Client: The site on this haloacid dehalogenase-like hydrolase from Parvimonas mixes lysines and acidic residues with hydrophobic side chains. How does an antibody Fv satisfy both kinds of chemistry at once?

The target sequence is: MKAVLFDMDGVIIDSEMFYMKGTYDWISKRGFKGKLEDTFRLIGTNMEGTYNLLYEMLNKKYSISEIDEENRKYFLENPIDYKAILNPYVKEILIFLKEHKIKTAVCSSSPKKTIEKALKDCEILEYFDFIVSSDEVKKANQIQMSI

The starting Fv is: VH: QVQLQQSGAELVKPGASVKLSCKASGYNFTVNYIYWVKQRPGQGLEWIGEISARTGKPNFNEKFKSKATLTVDKSSSTAYMQLSSLTSEDSAVYYCTRFNFSAYWGQGTLVTVSA VL: DIQMTQSPASLSVSVGETVTITCRASENSAIWLAWYQQKQGKSPQLLVYAAVLLADGVPSRFSGSGSGTQYSLKINSLQSEDFGSYYCQHNSPDSLTFGGGTKLEIK

A model of the two together, with the target as the first chain:
């Protein structure tokens, strides 16, 4: 094997748990009486699906527009701390791969600048040879099939 | 911002040696390799070798194995290339570079070998 | 080790034309394949890495394509700032080789 592809969300960082905990925090302040685990229903949904579920979880008290505004406001005020959610042993694996001259890539549905910031905050950006953002995923699949 | 700052132009006599430097800033120097590339006037790019900034272990293009010596100084984040037994064939611009998705090149060092 | 045969060696074209530069590798290059632009008196600049991925700040009129041993750099609607030399590169754990270059000149 000459290259390794890492998925940023879930493999490098535990970003889904961060967003679930944050979502739980703000909806609880808006009347949600359920448990943190109830927010796991949001995993894998798109933006529209997420807001429809939140609308129901908040007993239809708030419009989709109000939910969007509160969600965006919350995460602007409580920005993700990428270093704090870095999965264990990621840096050790990257050092090993670099020593063996194995190329590494990171893939994410996030914009490239967001990926770069996350990796820089985790102090692992320079270990990666390639960054593949959402619009580049089709090209990355072509590269994988060629190796 | 990532920078690779190279030492200034050298005018040297045949048979002498020269030591070129490449100072890195704006990133963790020890993570990656520093590569050295030769370009004679009006010619293409030619790989000389690379050195691990973490271990100091070099690897060379066979053509340059007896010509070039590569070292690093981690404390100053600086890579060095010494060229020995200089001839007119060694007159060129020499670049240091870091290859990846955001490759950075030094500005180049002109070496002129003149009797 | 791997040889990179780049063509054409030079090309005279007008602003607004579409240009294709090719690079043939003696072995599979794939993720190891990059394209560089070098303007007179300047350091090379990365255009494309992993054969198909654009580097930061590179205009979308540039594109890389190819697989296996055949690769191309395409410049759509050439601009005056695009004149200069272009190099393909193979950079794997085992070898690093540049193509011979393509000089792109104003017609």
């Amino acid at each position: 094997m000459k290259a390794v592809l890492f998925d940023m969300d879930g493999v490098i960082i535990d970003s889904e748990m961060f967003y679930m905990k944050g979502t739980y925090d703000w909806i609880s302040k808006r009347g949600f009486k359920g448990k943190l685990e109830d927010t796991f229903r949001l995993i894998g949904t798109n933006m529209e699906g997420t807001y429809n579920l939140l609308y129901e979880m908040l007993n239809k008290k708030y419009s989709i527009s109000e939910i969007d505004e509160e969600n965006r406001k919350y995460f602007l005020e409580n920005p993700i701390d990428y270093k704090a959610i870095l999965n264990p042993y990621v840096k050790e694996i990257l050092i090993f791969l670099k020593e063996h001259k194995i190329k590494t890539a990171v893939c994410s549905s996030s914009p490239k600048k967001t990926i770069e910031k996350a990796l820089k905050d985790c102090e692992i950006l320079e270990y990666f040879d390639f960054i593949v953002s959402s619009d580049e995923v089709k090209k990355a699949n072509q590269i994988q099939m060629s190796i | 911002q990532v920078q690779l700052q190279q030492s200034g132009a050298e005018l040297v006599k045949p048979g002498a040696s020269v030591k070129l430097s490449c100072k890195a800033s704006g990133y963790n120097f020890t993570v990656n390799y520093i590569y050295w590339v030769k370009q004679r006037p009006g010619q293409g790019l030619e790989w000389i070798g690379e050195i691990s900034a973490r271990t100091g272990k070099p690897n060379f293009n066979e053509k340059f194995k007896s010509k070039a010596t590569l070292t690093v100084d981690k404390s100053s984040s600086t890579a060095y290339m010494q060229l020995s037994s200089l001839t007119s064939e060694d007159s060129a611009v020499y670049y240091c570079t870091r290859f990846n998705f955001s490759a950075y090149w030094g500005q180049g060092t002109l070496v002129t070998v003149s009797a | 080790d791997i040889q990179m045969t780049q063509s054409p060696a030079s090309l005279s074209v007008s602003v607004g034309e579409t240009v294709t530069i090719t690079c043939r590798a003696s072995e599979n290059s794939a993720i190891w394949l990059a394209w560089y632009q070098q303007k007179q008196g300047k350091s090379p600049q990365l255009l494309v890495y992993a054969a198909v991925l654009l580097a930061d700040g590179v205009p979308s009129r540039f594109s890389g394509s190819g697989s296996g041993t055949q690769y191309s750099l395409k410049i759509n609607s050439l601009q005056s700032e695009d004149f200069g030399s272009y190099y393909c590169q193979h950079n794997s754990p085992d070898s690093l080789t540049f193509g011979g270059g393509t000089k792109l000149e104003i017609k």

Consultant: It has to cover the nonpolar surface without stranding charges away from water or a partner. All structures and binding outcomes here are computed, and none has been measured. H: and L: mark the binder's heavy and light chains, numbered sequentially along each, and unprefixed residues belong to the target. Each round is compared with the template, the best design so far.

Client: Can the L:Ile31 to Lys variant out-bind the starting design?

Consultant: No, it is predicted to fall short. In CDR-L1, the isoleucine packs against Lys103, Phe130, Ile143 and Ile147. The variant yields no reliable pose, but a positive charge plausibly suits neither that greasy patch nor the neighbouring lysine.

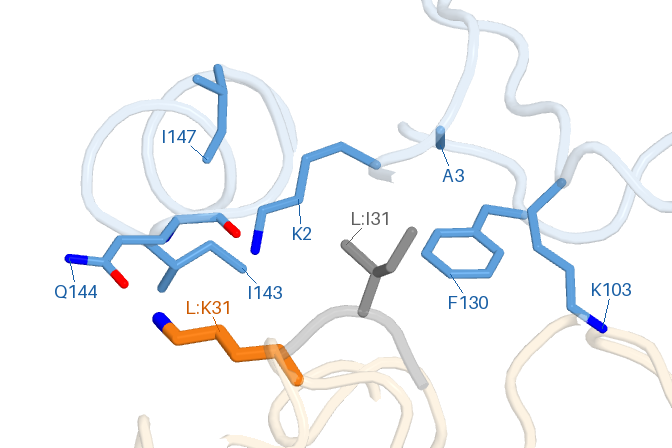
L:Ile31 to Lys is shown near Lys103, Phe130, Ile143 and Ile147, with the old side chain gray, the new one orange and target residues blue. In every panel, a dashed line is a polar contact in that particular model; a bond that most other predictions lack is treated as absent in the text.

Client: Does binding survive H:Tyr33 to Phe intact?

Consultant: Yes, intact, according to the prediction. Either ring in CDR-H1 rests against Lys101, and H:Ser52 picks up a hydrogen bond to Glu99. The hydroxyl seems dispensable, but a tie leaves the template unchanged.

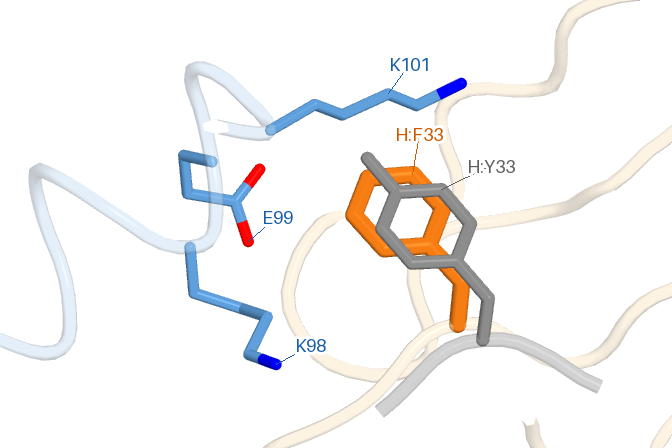
H:Tyr33 to Phe is shown with Lys98, Glu99 and Lys101.

Client: If the template acquires H:Asn100 to His, which way does binding move?

Consultant: Probably nowhere, as the prediction stays flat. This CDR-H3 position trades packing on Asp129 for a hydrogen bond to the Phe128 backbone, apparently an even exchange. The asparagine stays.

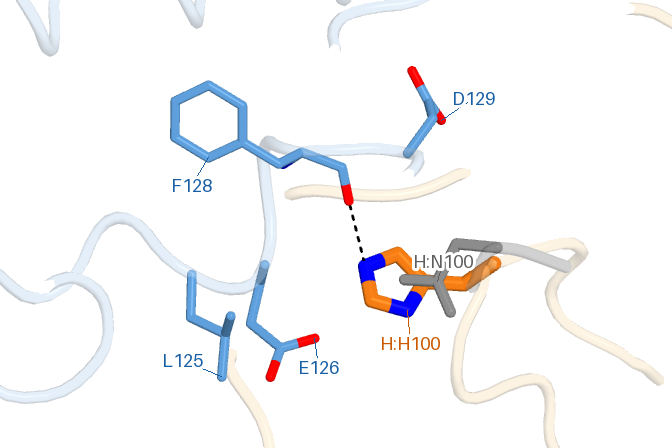
H:Asn100 to His is shown with Leu125, Glu126, Phe128 and Asp129.

Client: What's the verdict on H:Arg54 to Lys with L:Tyr49 to Glu?

Consultant: Neutral, with predicted binding about the same. The lysine preserves the salt bridge from CDR-H2 to Glu99. The glutamate, in the framework, still touches Phe130 but lacks the tyrosine's hydrogen bond to the Ile131 backbone. Small packing gains elsewhere may compensate. Neither mutation is kept.

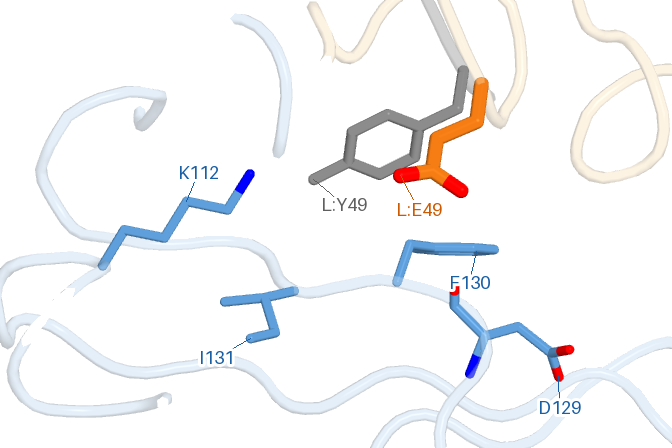
L:Tyr49 to Glu is shown with Lys112, Phe130 and Ile131.

Client: Does L:Trp32 to Phe with L:Ser92 to Asp compromise recognition?

Consultant: No, predicted recognition improves greatly, and both mutations enter the template. The smaller CDR-L1 ring keeps its contacts with Lys2 and Lys103 and adds Ala3. In CDR-L3, a serine with no consistent contact becomes an aspartate that salt-bridges Lys2, as L:Asp94 does. A closer fit and better charge pairing could both contribute.

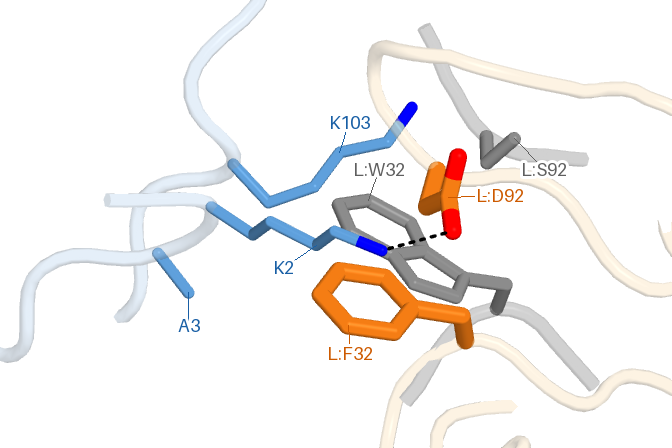
L:Trp32 to Phe and L:Ser92 to Asp are shown with Lys2, Ala3 and Lys103.

Client: True or false: L:Ala30 to Glu makes this a weaker binder.

Consultant: False, it is predicted to bind more strongly, so the glutamate is kept. The CDR-L1 alanine only grazes Ile143, whereas the longer side chain reaches Ser146. Backbone hydrogen bonds also appear from L:Val52 to Lys139 and from L:Gly66 to Gln142. The glutamate forms no salt bridge, so the benefit may come from how the light chain settles.

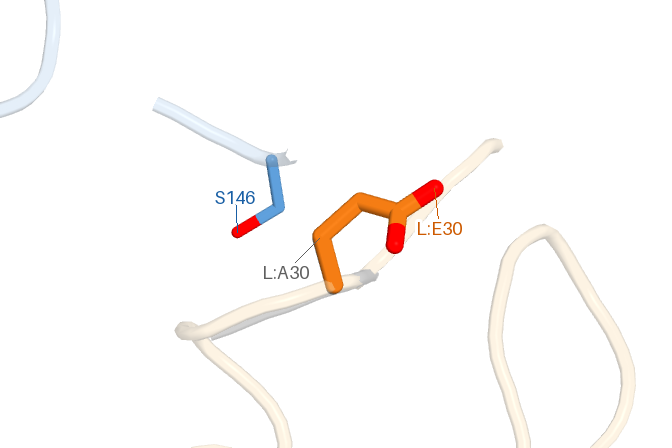
L:Ala30 to Glu is shown with Ser146.

Client: Can a variant with H:Tyr33 to Val and L:Asp92 to Gly out-bind the template?

Consultant: No, the prediction falls far short. In this template the tyrosine lies against Lys101 and hydrogen-bonds to the Lys98 backbone, while valine holds neither. Glycine merely brushes Lys103, and both salt bridges to Lys2 vanish, including that of L:Asp94. Losses at two separate lysine sites probably add up.

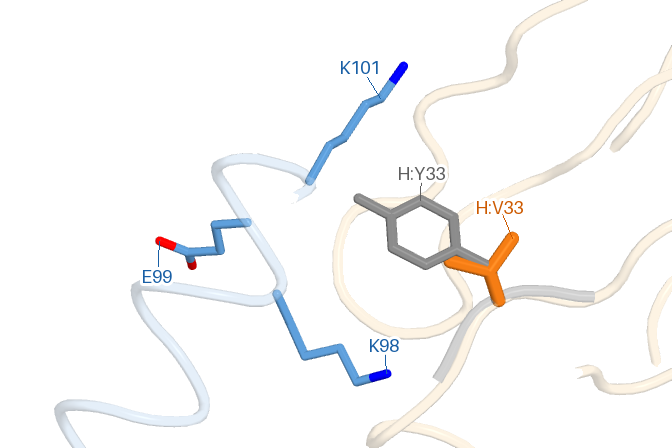
H:Tyr33 to Val is shown with Lys98, Glu99 and Lys101.

Client: Does binding survive H:Asn100 to Phe intact?

Consultant: No, it weakens in the model. The side chain leaves Asp129 for Leu125 and Glu126. Since histidine is tolerated, a ring as such seems acceptable. More likely, this spot among carboxylates and backbone groups prefers a residue capable of hydrogen bonding.

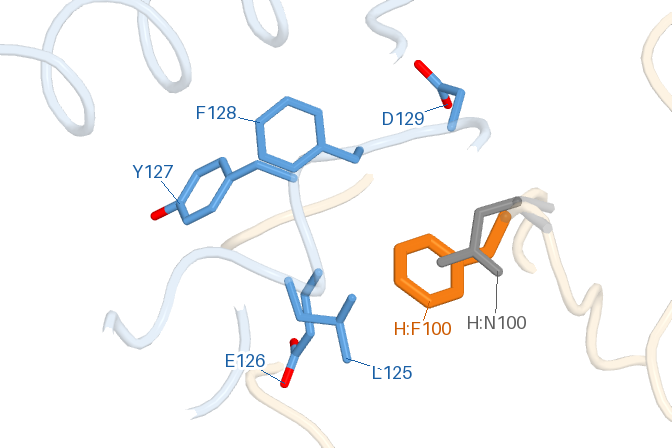
H:Asn100 to Phe is shown with Leu125, Glu126, Phe128 and Asp129.

Client: Suppose the template acquires L:Ile31 to Val. Where does binding go?

Consultant: It is expected to stay flat. Valine touches Phe130, Ile143 and Ile147 just as isoleucine does, so one carbon fewer seems harmless while the residue remains branched and nonpolar. The template keeps isoleucine.

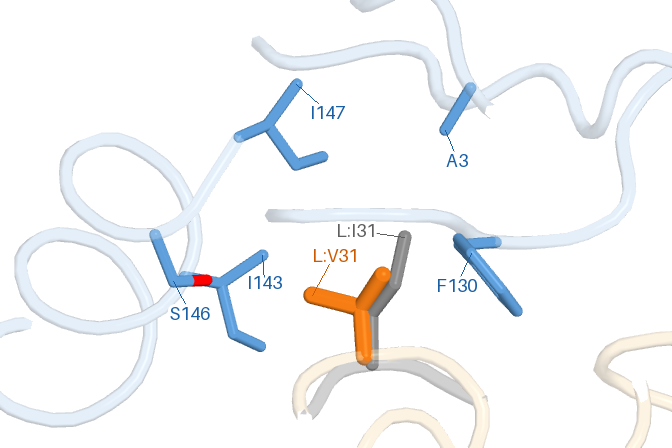
L:Ile31 to Val is shown with Phe130, Ile143 and Ile147.

Client: What's the verdict on H:Phe101 to Met with L:Ile31 to Tyr?

Consultant: Unfavourable, with much weaker predicted binding. Methionine keeps the CDR-H3 backbone hydrogen bond to Asp129 and the contact with Ile131, but swaps Leu125 for Phe130. Tyrosine abandons Phe130, Ile143 and Ile147 for Ser146, perhaps because it is too large, and L:Tyr49 loses its bond to Ile131. Both mutations disturb hydrophobic packing, so the blame cannot be divided.

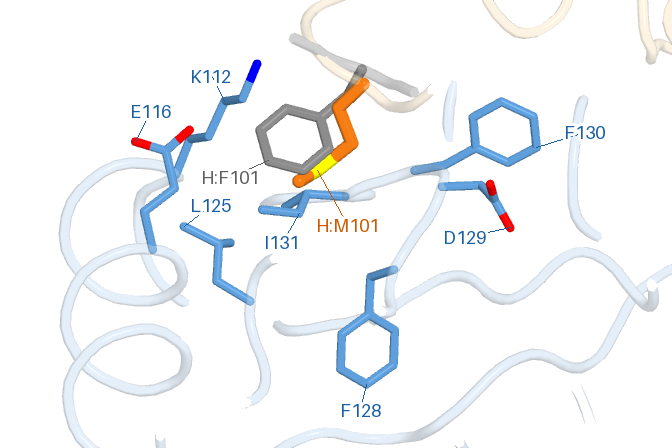
H:Phe101 to Met is shown with Leu125, Asp129, Phe130 and Ile131.

Client: Does H:Glu50 to Ile with L:Leu53 to Ile compromise recognition?

Consultant: Yes, severely, by the prediction. CDR-H2 loses its salt bridge to Lys101, and the isoleucine there finds no lasting contact. In CDR-L2, the other isoleucine holds Glu136 and Ile143 but drops Lys139. I suspect the lost charge pair, although L:Asp94 now reaches Lys101 and neither mutation is tested alone.

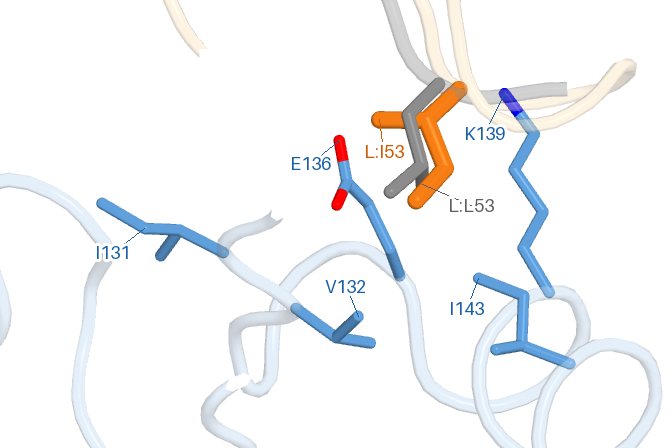
L:Leu53 to Ile is shown with Glu136, Lys139 and Ile143.

Client: True or false: L:Phe32 to Leu with L:Asp56 to Phe weakens the binder.

Consultant: True, it is predicted to become much weaker. Leucine retains Lys2 and Lys103 but misses Ala3. The CDR-L2 aspartate sits awkwardly close to Glu116 yet salt-bridges Lys112, and phenylalanine removes both interactions without making a stable contact. Either the lost ring at L:32 or the lost bridge could be responsible.

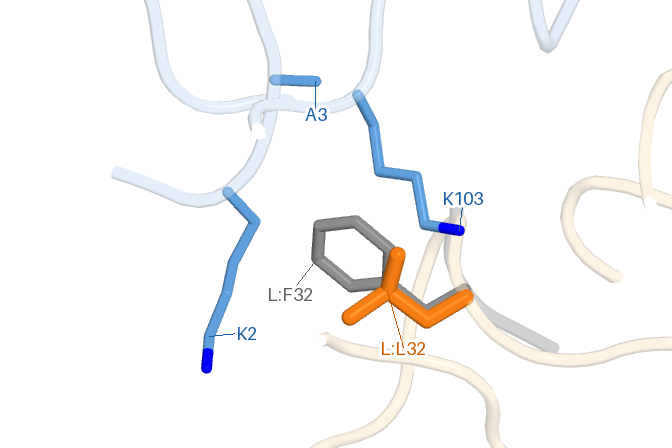
L:Phe32 to Leu is shown with Lys2, Ala3 and Lys103.

Client: Can the L:Tyr49 to Trp variant out-bind the template?

Consultant: No, its computed binding is weaker. Tryptophan packs on Phe130 and Ile131 but lacks the tyrosine's hydrogen bonds to Lys112 and the Ile131 backbone. The earlier glutamate variant ties without those bonds, so bulk may be the greater problem, especially as L:Ile31 also loses Phe130.

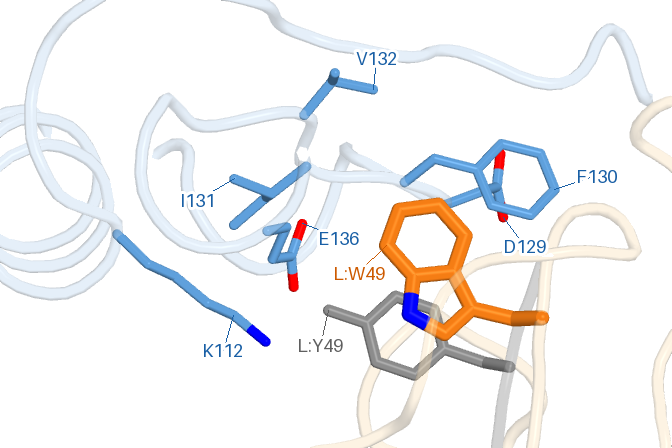
L:Tyr49 to Trp is shown with Lys112, Phe130 and Ile131.

Client: Does binding survive H:Val31 to Asp with L:Leu53 to Pro intact?

Consultant: Yes, the model leaves it about level. The CDR-H1 aspartate keeps the valine's contacts with Glu126 and Tyr127 and adds a hydrogen bond to Tyr127. Proline retains only Glu136, giving up Lys139 and Ile143, and H:Arg54 exchanges its Glu99 bridge for a bond to Tyr127. Gains and losses may cancel, and the template stands.

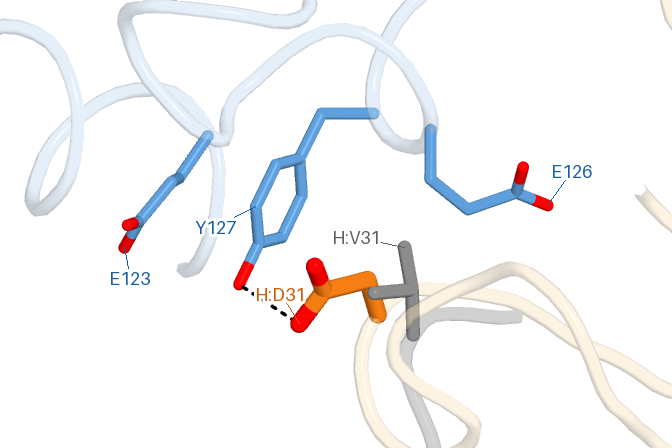
H:Val31 to Asp is shown with Glu123, Glu126 and Tyr127.

Client: With H:Tyr27 to Asn and L:Leu53 to Phe, which direction would binding move?

Consultant: Downward, the prediction says. The CDR-H1 asparagine stays against Glu126 and adds a hydrogen bond to it, while phenylalanine keeps Glu136 and Lys139 but trades Ile143 for Ala140. These local contacts don't explain the drop well. Losses elsewhere, including H:Asn100 on Asp129 and L:Gly66 on Gln142, may matter.

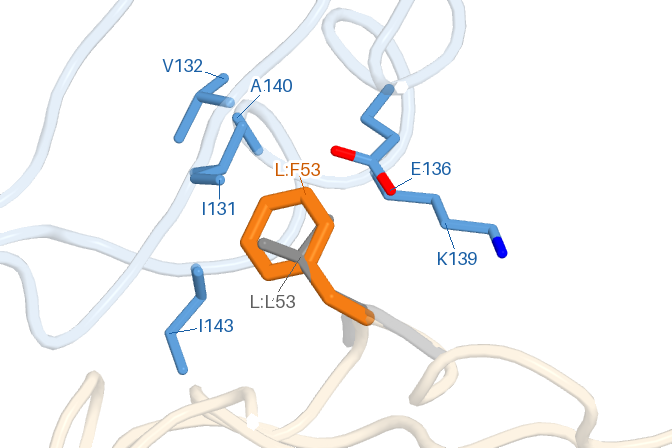
L:Leu53 to Phe is shown with Glu136, Lys139, Ala140 and Ile143.

Client: What's the verdict on H:Glu50 to Leu with L:Asp94 to Ser?

Consultant: Unfavourable, with far weaker binding expected. These acids pair with Lys101 and Lys2, respectively. The variant has no dependable pose to inspect, but removing two partners for the target's lysines is a plausible cause.

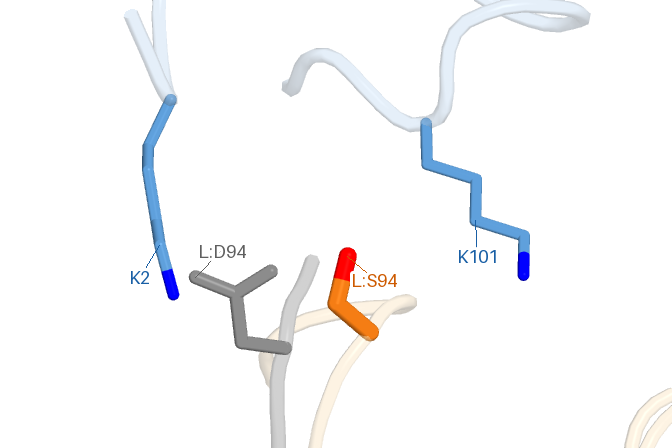
L:Asp94 to Ser is shown with Lys2 and Lys101.

Client: Does H:Val31 to Thr with H:Ser52 to Leu compromise recognition?

Consultant: No, modelled recognition improves, and both are kept. Threonine touches Glu126 and Tyr127 as valine does. In CDR-H2, leucine replaces a serine without a regular contact and packs on Lys98 and Glu99, whose carbon stems offer nonpolar surface. H:Tyr33 shifts its packing from Lys101 to Lys98, while H:Thr55 reaches Glu99 and H:Asn59 reaches Lys101. The added packing may explain the gain, though neither mutation is isolated.

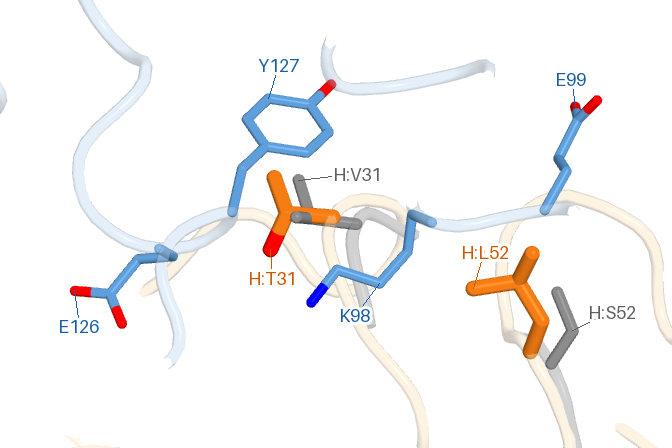
H:Val31 to Thr and H:Ser52 to Leu are shown with Lys98, Glu99, Glu126 and Tyr127.

Client: Which design comes out best overall?

Consultant: That last one, which carries H:Val31 to Thr, H:Ser52 to Leu, L:Ala30 to Glu, L:Trp32 to Phe and L:Ser92 to Asp. It is predicted to bind far better than the start, with moderate confidence in the modelled interface.

Its sequence is: VH: QVQLQQSGAELVKPGASVKLSCKASGYNFTTNYIYWVKQRPGQGLEWIGEILARTGKPNFNEKFKSKATLTVDKSSSTAYMQLSSLTSEDSAVYYCTRFNFSAYWGQGTLVTVSA VL: DIQMTQSPASLSVSVGETVTITCRASENSEIFLAWYQQKQGKSPQLLVYAAVLLADGVPSRFSGSGSGTQYSLKINSLQSEDFGSYYCQHNDPDSLTFGGGTKLEIK

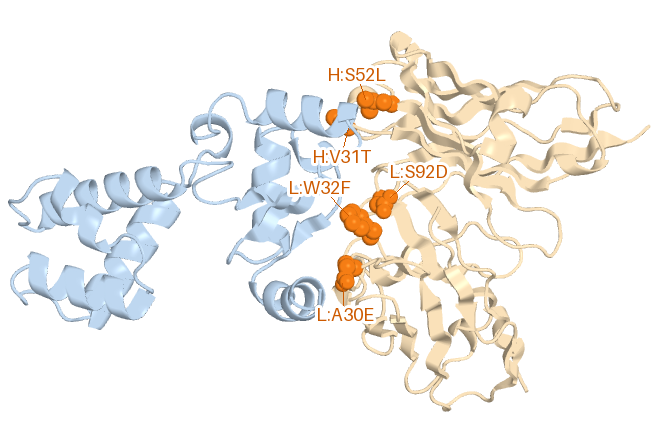
The whole final complex is shown with the target pale blue, the binder pale orange and side chains that differ from the start as orange spheres.

Client: So what does this target want from a binder?

Consultant: The predictions favour acids facing its lysines: H:Glu50 at Lys101, L:Asp92 and L:Asp94 at Lys2, and L:Asp56 at Lys112. Every variant that removes one is predicted to bind far worse, though each also carries a second mutation. A positive residue at H:54 complements Glu99. Glutamate is favoured over alanine at L:30, although its Ser146 contact does not persist in the final model.

For packing, they favour H:Phe101 against Leu125 and Ile131, with its backbone bonded to Asp129, and isoleucine or valine at L:31 against Phe130. They also support phenylalanine at L:32 near Ala3, an aromatic ring at H:33, and leucine at H:52 along Lys98 and Glu99. H:100 does best with asparagine or histidine, while H:31 appears tolerant.

They argue against lysine at L:31, phenylalanine at H:100, tryptophan at L:49 and, less certainly, tyrosine at L:31. Overall, they favour moderately sized hydrophobic side chains on the nonpolar surface, with the surrounding salt bridges preserved.